Target, AraC effector-binding domain-containing protein: MQPRIETIAAKTLVGMRLTMSLTHNRTSDLWRAFMPLRHQIANQLSTELISLQTYPAGYFDAFNPAVEFEKWALAEMSDVGNVPDKMQAFTLPGGLYAVFLDKGSSSDTRTIQYIFTTWLPASAYELDHRPHFEVLGANYKNADPHSEEEIWIPIRPKTMAIPI

Starting minibinder: MVEEELKKFVKELKKVEKELEKLYYEFEKKGGPINEAIVQALYVAMQNTKETRFAVEFLIIFYKKAKKKEKKQ

Backbone model:
């Protein structure tokens, strides 16, 4: 199944961040700090929560688990409003994204590994240097036993061949 | 092969992540302070499991790139 391809305008998100690495993982600290305070976000568009990563340039070129990146726990605001005292605004860059829907079926194998090693190389796109993020769908309804997660990959069209 | 064992582990972690997510929504519906504390703990656990899965997935991605470089030398 192919992702949907979306172009979006820049968006204002609100939440918390920590710098971390694979060898110094602070994900528990981030979400433990954010979750009790998440209801302080006024004008939240939905109950959707966003996990976002900002990687340094070249992060995906060579494996080094000590290289730091920034992780954010975020929610989207409907308007620019009051940012809670312990939180920060984050401007999500607009542009083109590939969006993969993960429905949680045991047969669904769409993962970051699949995206990077199979889908992206075979596509007309390459990575763009913008944040990567996942959205846990808060549009979940009472009757639907499955949640949906969206995996958002920043992309741009591949550079075409050199003219004759 | 190491890559295939890591891919199996990614699938198992994804299963755990999805079970935690189901529990998260079940308790979120109930409301109240006891269920709110459970909701927070489940979401943290879910995010930890996801981060573990991502680390293994990045290992697979980088391992494949490293193998290509060795073959071209």

All structures and binding changes described here were computed, and none was measured in the laboratory.

## Round 1

For the binder in complex with the target, K14A+Y43S+I60Q was predicted to be strongly affinity-reducing. In the starting design, Lys14 on binder helix 1 formed a salt bridge with target Asp102. On helix 2, Tyr43 lay against target Trp31, Met35, Leu49 and Leu136, and Ile60 against Gln113. The variant could not be placed reliably. Losing the charge pair or the ring in that hydrophobic patch was a plausible cause.

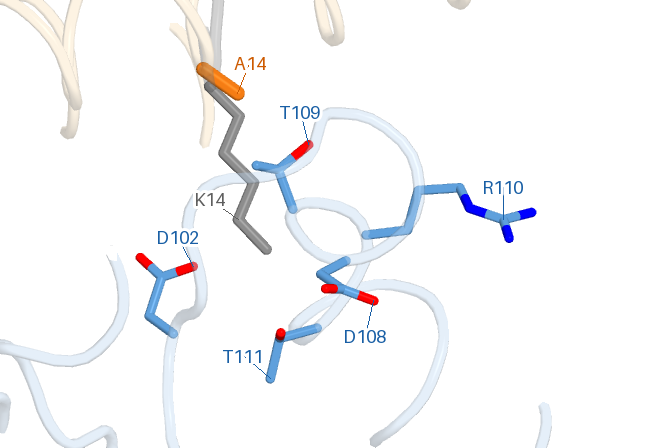
K14A near target Asp102, Arg110 and Thr111, with the old side chain gray, the new one orange and target residues blue. These views use one predicted model apiece and draw its polar contacts as dashes; some don't hold up in repeat predictions, and the text doesn't count them.

## Round 2

Y24R+E36L+F62V was expected to weaken binding greatly, and no dependable complex emerged. Binder Tyr24 had grazed target Met35 and Leu49, Glu36 had paired with target Arg38, and Phe62 had rested against target Phe63. The replacements put a charge beside nonpolar residues, removed a salt bridge and shrank an aromatic side chain, with effects that could not be separated.

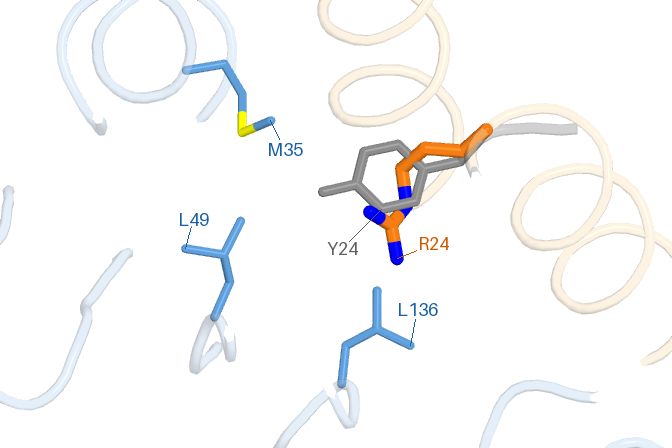
Y24R laid onto the earlier design's pose, near target Met35, Leu49 and Leu136.

## Round 3

K7Q+V10A+E21D, all in binder helix 1, disfavored binding in the prediction. Gln7 gained a hydrogen bond to target Gln113, while Ala10 lost valine's faint contact with Thr111. Asp21 kept glutamate's hydrogen bond to target Ser147 but no longer reached Leu136, and binder Asn48 lost its bond to the target Ser28 backbone. The shorter side chains may have loosened the fit.

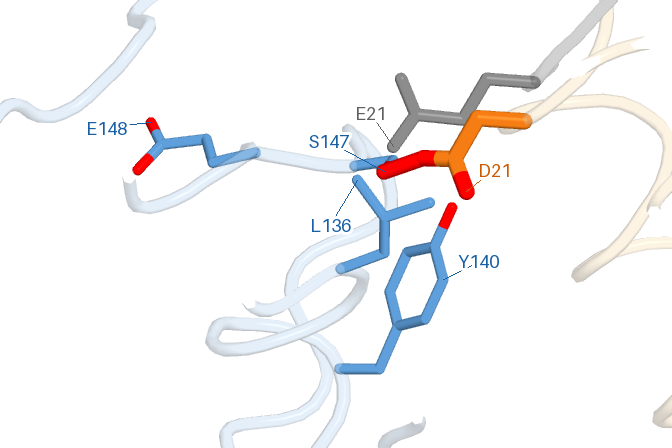
E21D near target Leu136, Tyr140 and Ser147.

## Round 4

F58M was classified by the model as affinity-enhancing and became the running best. In binder helix 2, Phe58 had contacted target Phe60 and Ile112, whereas Met58 lay against Phe60 and Phe63. Nearby, binder Phe54 gained target Leu22 and Tyr55, although it and Lys50 lost contact with target Glu134. Flexible methionine probably fitted the aromatic cluster more easily than a rigid ring, letting Phe54 settle.

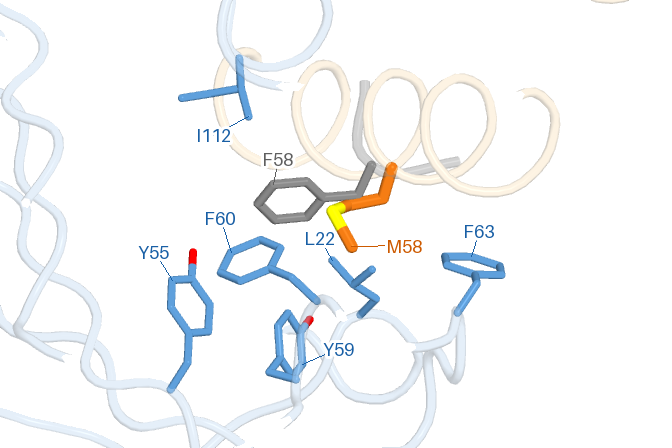
F58M among target Leu22, Tyr55, Phe60, Phe63 and Ile112.

## Round 5

Following M58F+I61M, the target was predicted to be bound less well than by the running best. The restored Phe58 touched target Leu22, Phe60 and Phe63, but binder Phe54 lost Leu22 and Tyr55. Met61 retained isoleucine's contacts with target Gln113, Phe116 and Thr117. This agreed with the preceding preference for Met58, though I61M may have contributed.

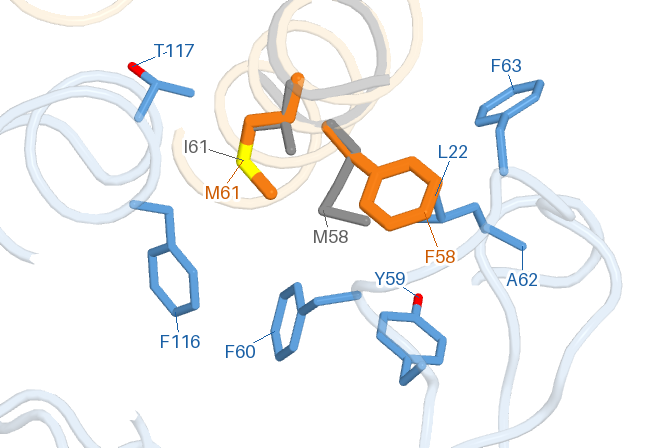
M58F+I61M near target Leu22, Phe60, Phe63, Phe116 and Thr117.

## Round 6

With K22R+V44A+E51Q, predicted binding weakened sharply, and the binder adopted a different pose. Ala44 lacked valine's contacts with target Ser28, Trp31 and Arg32. Gln51 lay against target Asn25, whereas glutamate had touched Thr27 and formed a salt bridge with Lys71. Binder position 22 made no lasting contact with either side chain. The changed pose prevented attribution to any single replacement.

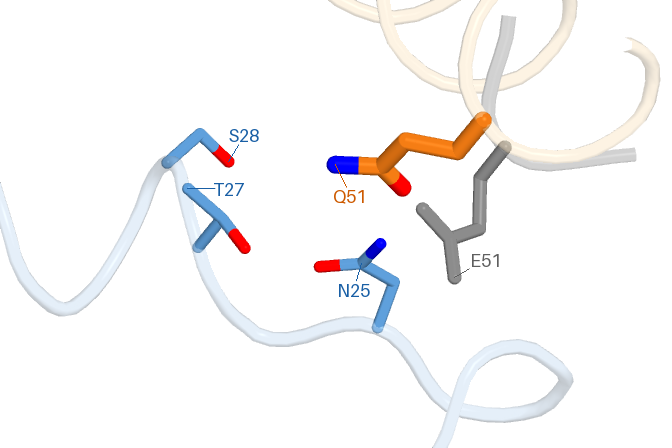
E51Q near target Asn25, Thr27 and Ser28, with the old binder laid onto the new pose.

## Round 7

L59H was a strongly affinity-reducing change in the modelled complex. Binder Leu59, in helix 2, had rested against target Phe63, and the histidine variant had no reliable placement. A polar ring was probably a poor substitute for an aliphatic side chain at this hydrophobic site.

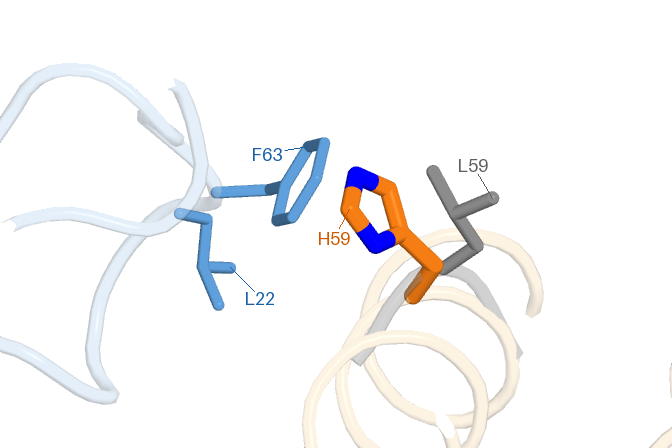
L59H laid onto the earlier design's pose, near target Leu22 and Phe63.

## Round 8

Q40M was expected to weaken binding substantially. Like glutamine, binder Met40 contacted target Met35 and Pro36. Binder Asn48 exchanged its hydrogen bond to the target Ser28 backbone for one to Asn25, and Glu36 gained one to target His39. These modest shifts did not explain the size of the loss.

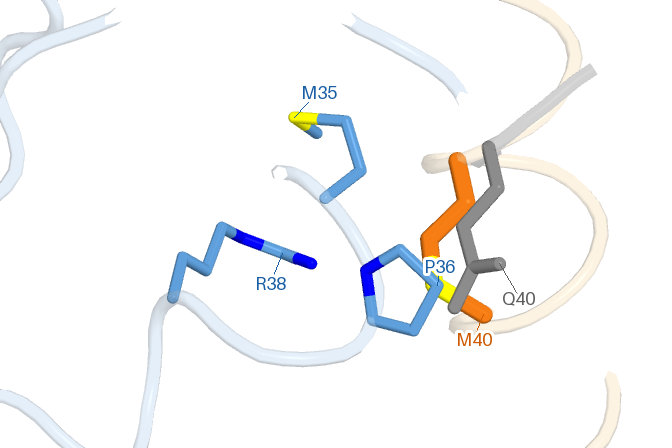
Q40M near target Met35, Pro36 and Arg38.

## Round 9

V44F, within the binder's second helix, strongly disfavored predicted binding. Valine had fitted against Ser28, Trp31 and Arg32 on a target helix, and with phenylalanine no credible complex was obtained. The ring was probably too large for the space between the helices.

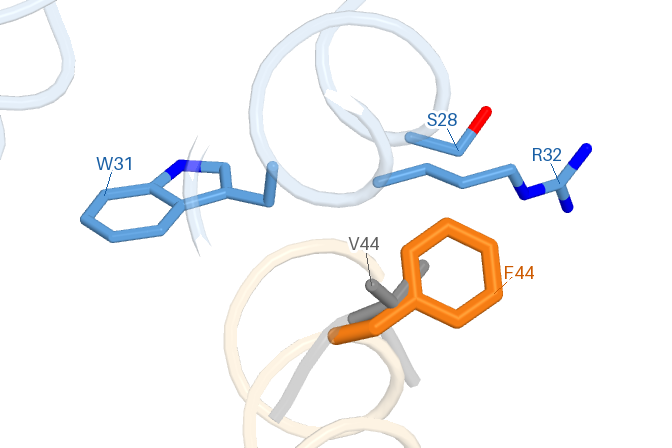
V44F near target Ser28, Trp31 and Arg32.

## Round 10

E51K was computed to be strongly affinity-reducing, and its binding mode remained unresolved. Binder Glu51 had touched target Thr27 and paired with Lys71. Reversing the charge would have set lysine against lysine, so repulsion was a likely cause.

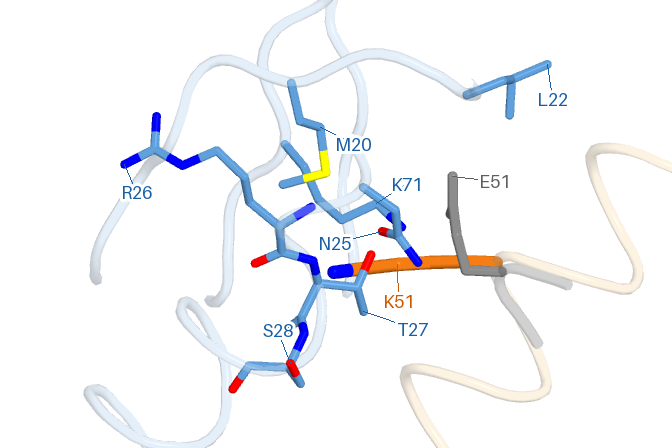
E51K laid onto the earlier design's pose, near target Leu22, Thr27 and Lys71.

## Round 11

Following Q40D+V44A+F62Q, the target was predicted to be bound better, and this variant became the running best. Asp40 kept glutamine's contacts with target Met35 and Pro36 and added a salt bridge to Arg38. Ala44 still touched target Trp31 and Arg32, though not Ser28, and Gln62 took over phenylalanine's contact with Phe63. Binder Glu57 gained a hydrogen bond to target Gln113.

The new charge pair was a plausible source of the gain, but no replacement was isolated. Ala44, also present in round 6, was evidently tolerated in this combination.

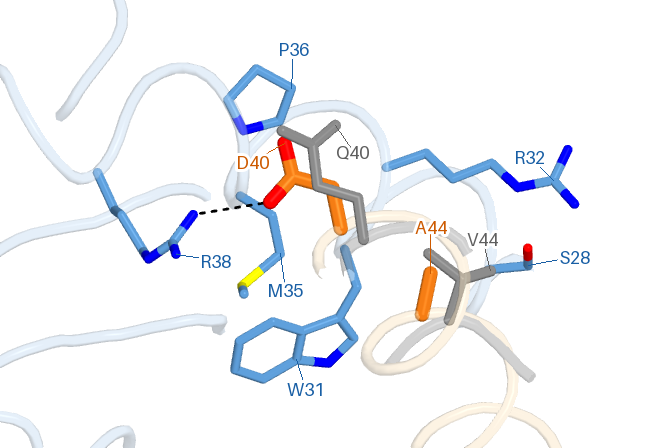
Q40D+V44A near target Trp31, Arg32, Met35, Pro36 and Arg38.

## Round 12

With E28I+Y43L+A44I, modelled binding weakened markedly. Leu43 retained target Trp31 and Met35 but lost tyrosine's reach to Leu49 and Leu136, and binder Met46 also lost Leu136. Ile44 touched the same target residues as alanine, while binder position 28 stayed clear of the target. An underfilled patch at position 43, crowding at 44, or both may have been responsible.

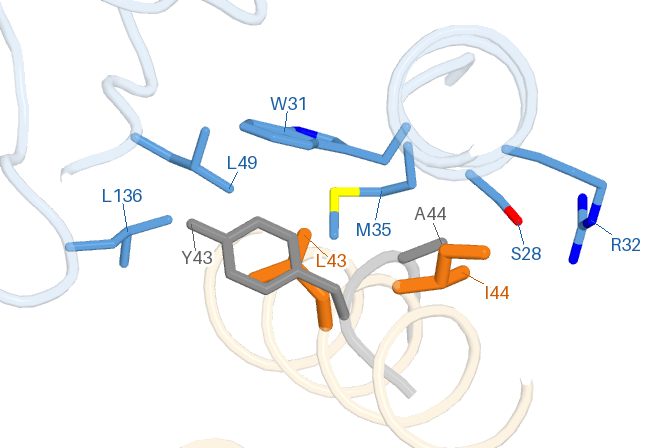
Y43L+A44I near target Trp31, Arg32, Met35, Leu49 and Leu136.

## Round 13

Y25Q+E51Q was predicted to be an affinity-enhancing change and was carried forward as the running best. Binder Gln25 preserved tyrosine's contact with target Tyr140. Gln51 stayed against target Thr27, lost Leu22, and formed a hydrogen bond with Lys71 in place of the salt bridge. Binder Leu59 gained contact with target Phe63.

The contacts gave no clear reason for the gain. They suggested that a neutral acceptor could satisfy Lys71, and that E51Q alone did not account for round 6.

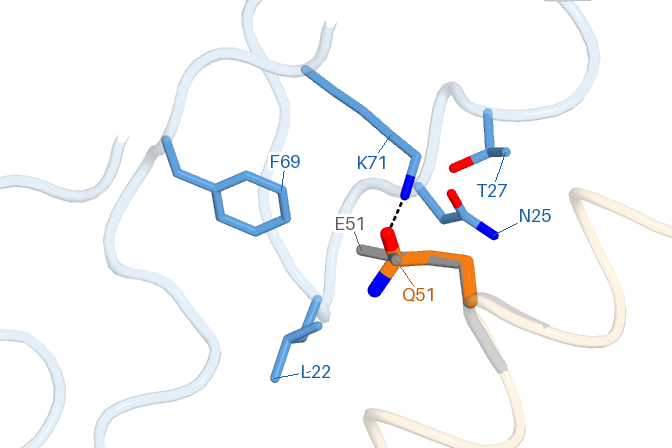
E51Q near target Leu22, Thr27 and Lys71.

## Round 14

K18E was expected to leave binding essentially unchanged and was not retained. Binder Lys18 had only brushed target Gly104, whereas Glu18 contacted Gly104 and Ser105 and accepted a hydrogen bond from the Ser105 backbone. This loop appeared to tolerate either charge, perhaps because a bond there merely displaced water.

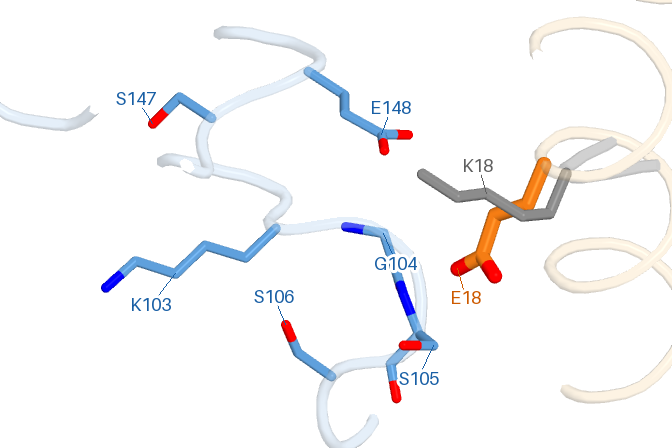
K18E near target Gly104, Ser105 and Ser106.

## Round 15

K18H+Q47G+N48T strongly disfavored binding in the model. His18 formed a hydrogen bond with the target Gly104 backbone. Gly47 lost glutamine's contact with target Trp31, as did binder Ala44, and Thr48 bonded to the target Ser28 backbone instead of Asn25. Binder Glu21 also lost target Ser147. Glycine may have both uncovered Trp31 and destabilized helix 2, although its effect was not isolated.

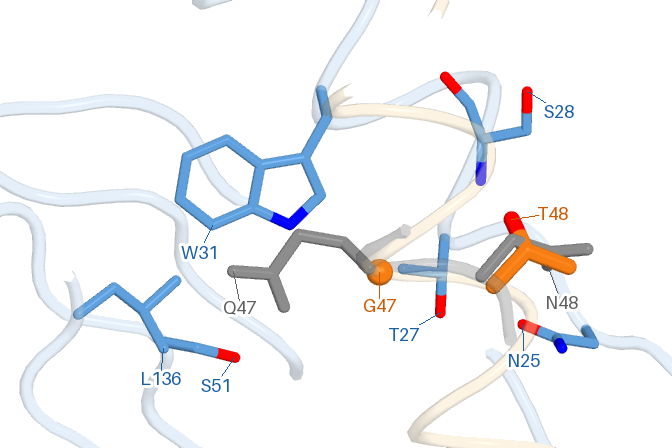
Q47G+N48T near target Asn25, Thr27, Ser28 and Trp31.

## Round 16

D40F+A55V+I61H was classified computationally as strongly affinity-reducing, with no trustworthy placement. Binder Asp40 had paired with target Arg38, Ala55 had sat against Leu22, and Ile61 against Gln113 and Thr117. The lost salt bridge, extra bulk at position 55 and a polar ring at 61 were all possible causes.

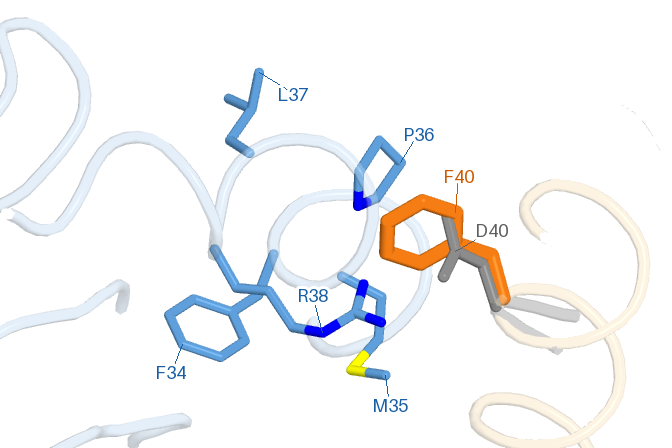
D40F laid onto the earlier design's pose, near target Met35, Pro36 and Arg38.

## Round 17

Following Y43E+E57L+Q62V, the target was predicted to be bound far worse than by the running best, and no convincing complex formed. Glu43 would have brought a charge into the hydrophobic patch around target Trp31. Leu57 could not reproduce glutamate's hydrogen bonds to the target Ile112 and Gln113 backbone. Either seemed costly, and the effect of Val62 beside target Phe63 could not be distinguished.

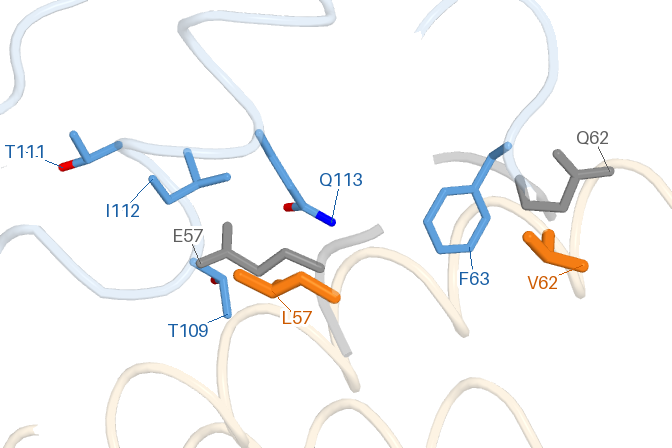
E57L+Q62V near target Phe63, Ile112 and Gln113.

## Round 18

With K7R+K22R, predicted binding held steady, and the running best was kept. Arg7 turned lysine's marginal contact with target Gln113 into a hydrogen bond, while binder position 22 remained out of contact. Both replacements conserved charge, and the new bond was probably too peripheral to matter.

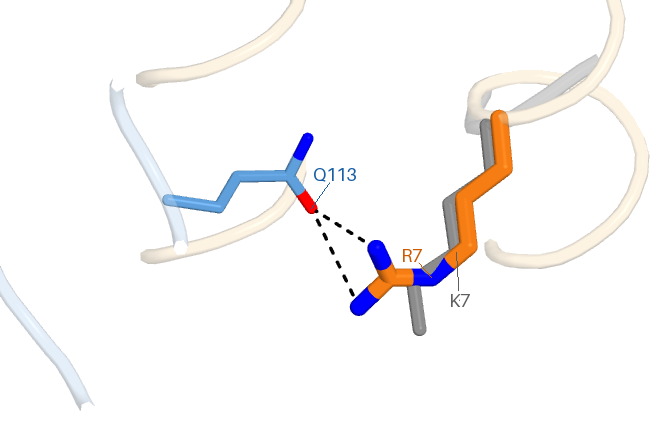
K7R near target Gln113.

## Round 19

K64I was an affinity-neutral change in the modelled complex and was not carried forward. Binder Ile64 lay more firmly against target Gln113 and Thr117 than lysine had. Binder Ile61 gained target Phe116, while Glu57 lost some contact with Gln113. These small changes may have offset one another.

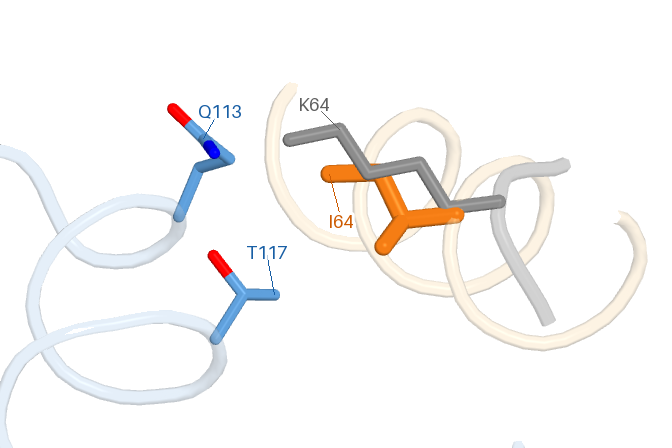
K64I near target Gln113 and Thr117.

## Final design and target preferences

The best design was that of round 13, which carried Y25Q+Q40D+V44A+E51Q+F58M+F62Q. It had a confidently modelled interface and was predicted to bind far better than the starting design.

Final sequence: MVEEELKKFVKELKKVEKELEKLYQEFEKKGGPINEAIVDALYAAMQNTKQTRFAVEMLIIQYKKAKKKEKKQ

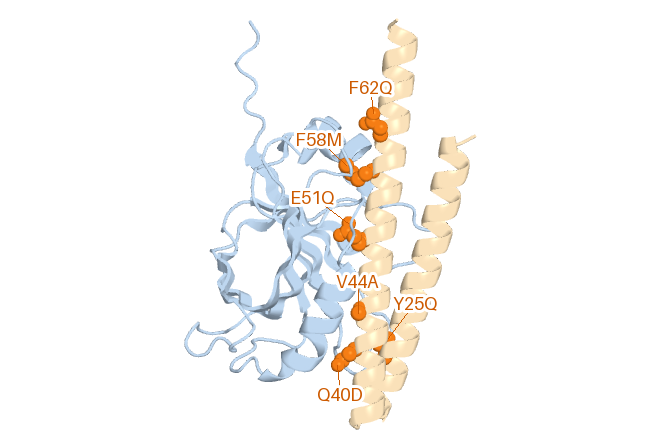
The final complex, with the target pale blue, the binder pale orange and side chains that differ from the start as orange spheres.

The predictions favored an interface carried mainly by binder helix 2, with nonpolar side chains matched to the available space. These were a large aromatic at position 43 against target Trp31, Met35, Leu49 and Leu136, a small residue at 44, and Phe54, flexible Met58 and Leu59 against target Leu22, Phe60 and Phe63.

Around this core, the favored design placed acids at binder positions 36 and 40 beside target Arg38, a hydrogen-bond acceptor at 51 for Lys71, and Glu57 against the Ile112 and Gln113 backbone. Helix 1 supplied Lys14 for target Asp102 and Glu21 for Ser147. Many of these preferences, including Tyr43, were inferred from combined replacements and remained tentative.

The clearest features to avoid were phenylalanine at binder positions 44 and 58, methionine at 40, lysine at 51 and histidine at 59. Additional peripheral contacts from positions 7, 18 and 64 brought no predicted benefit.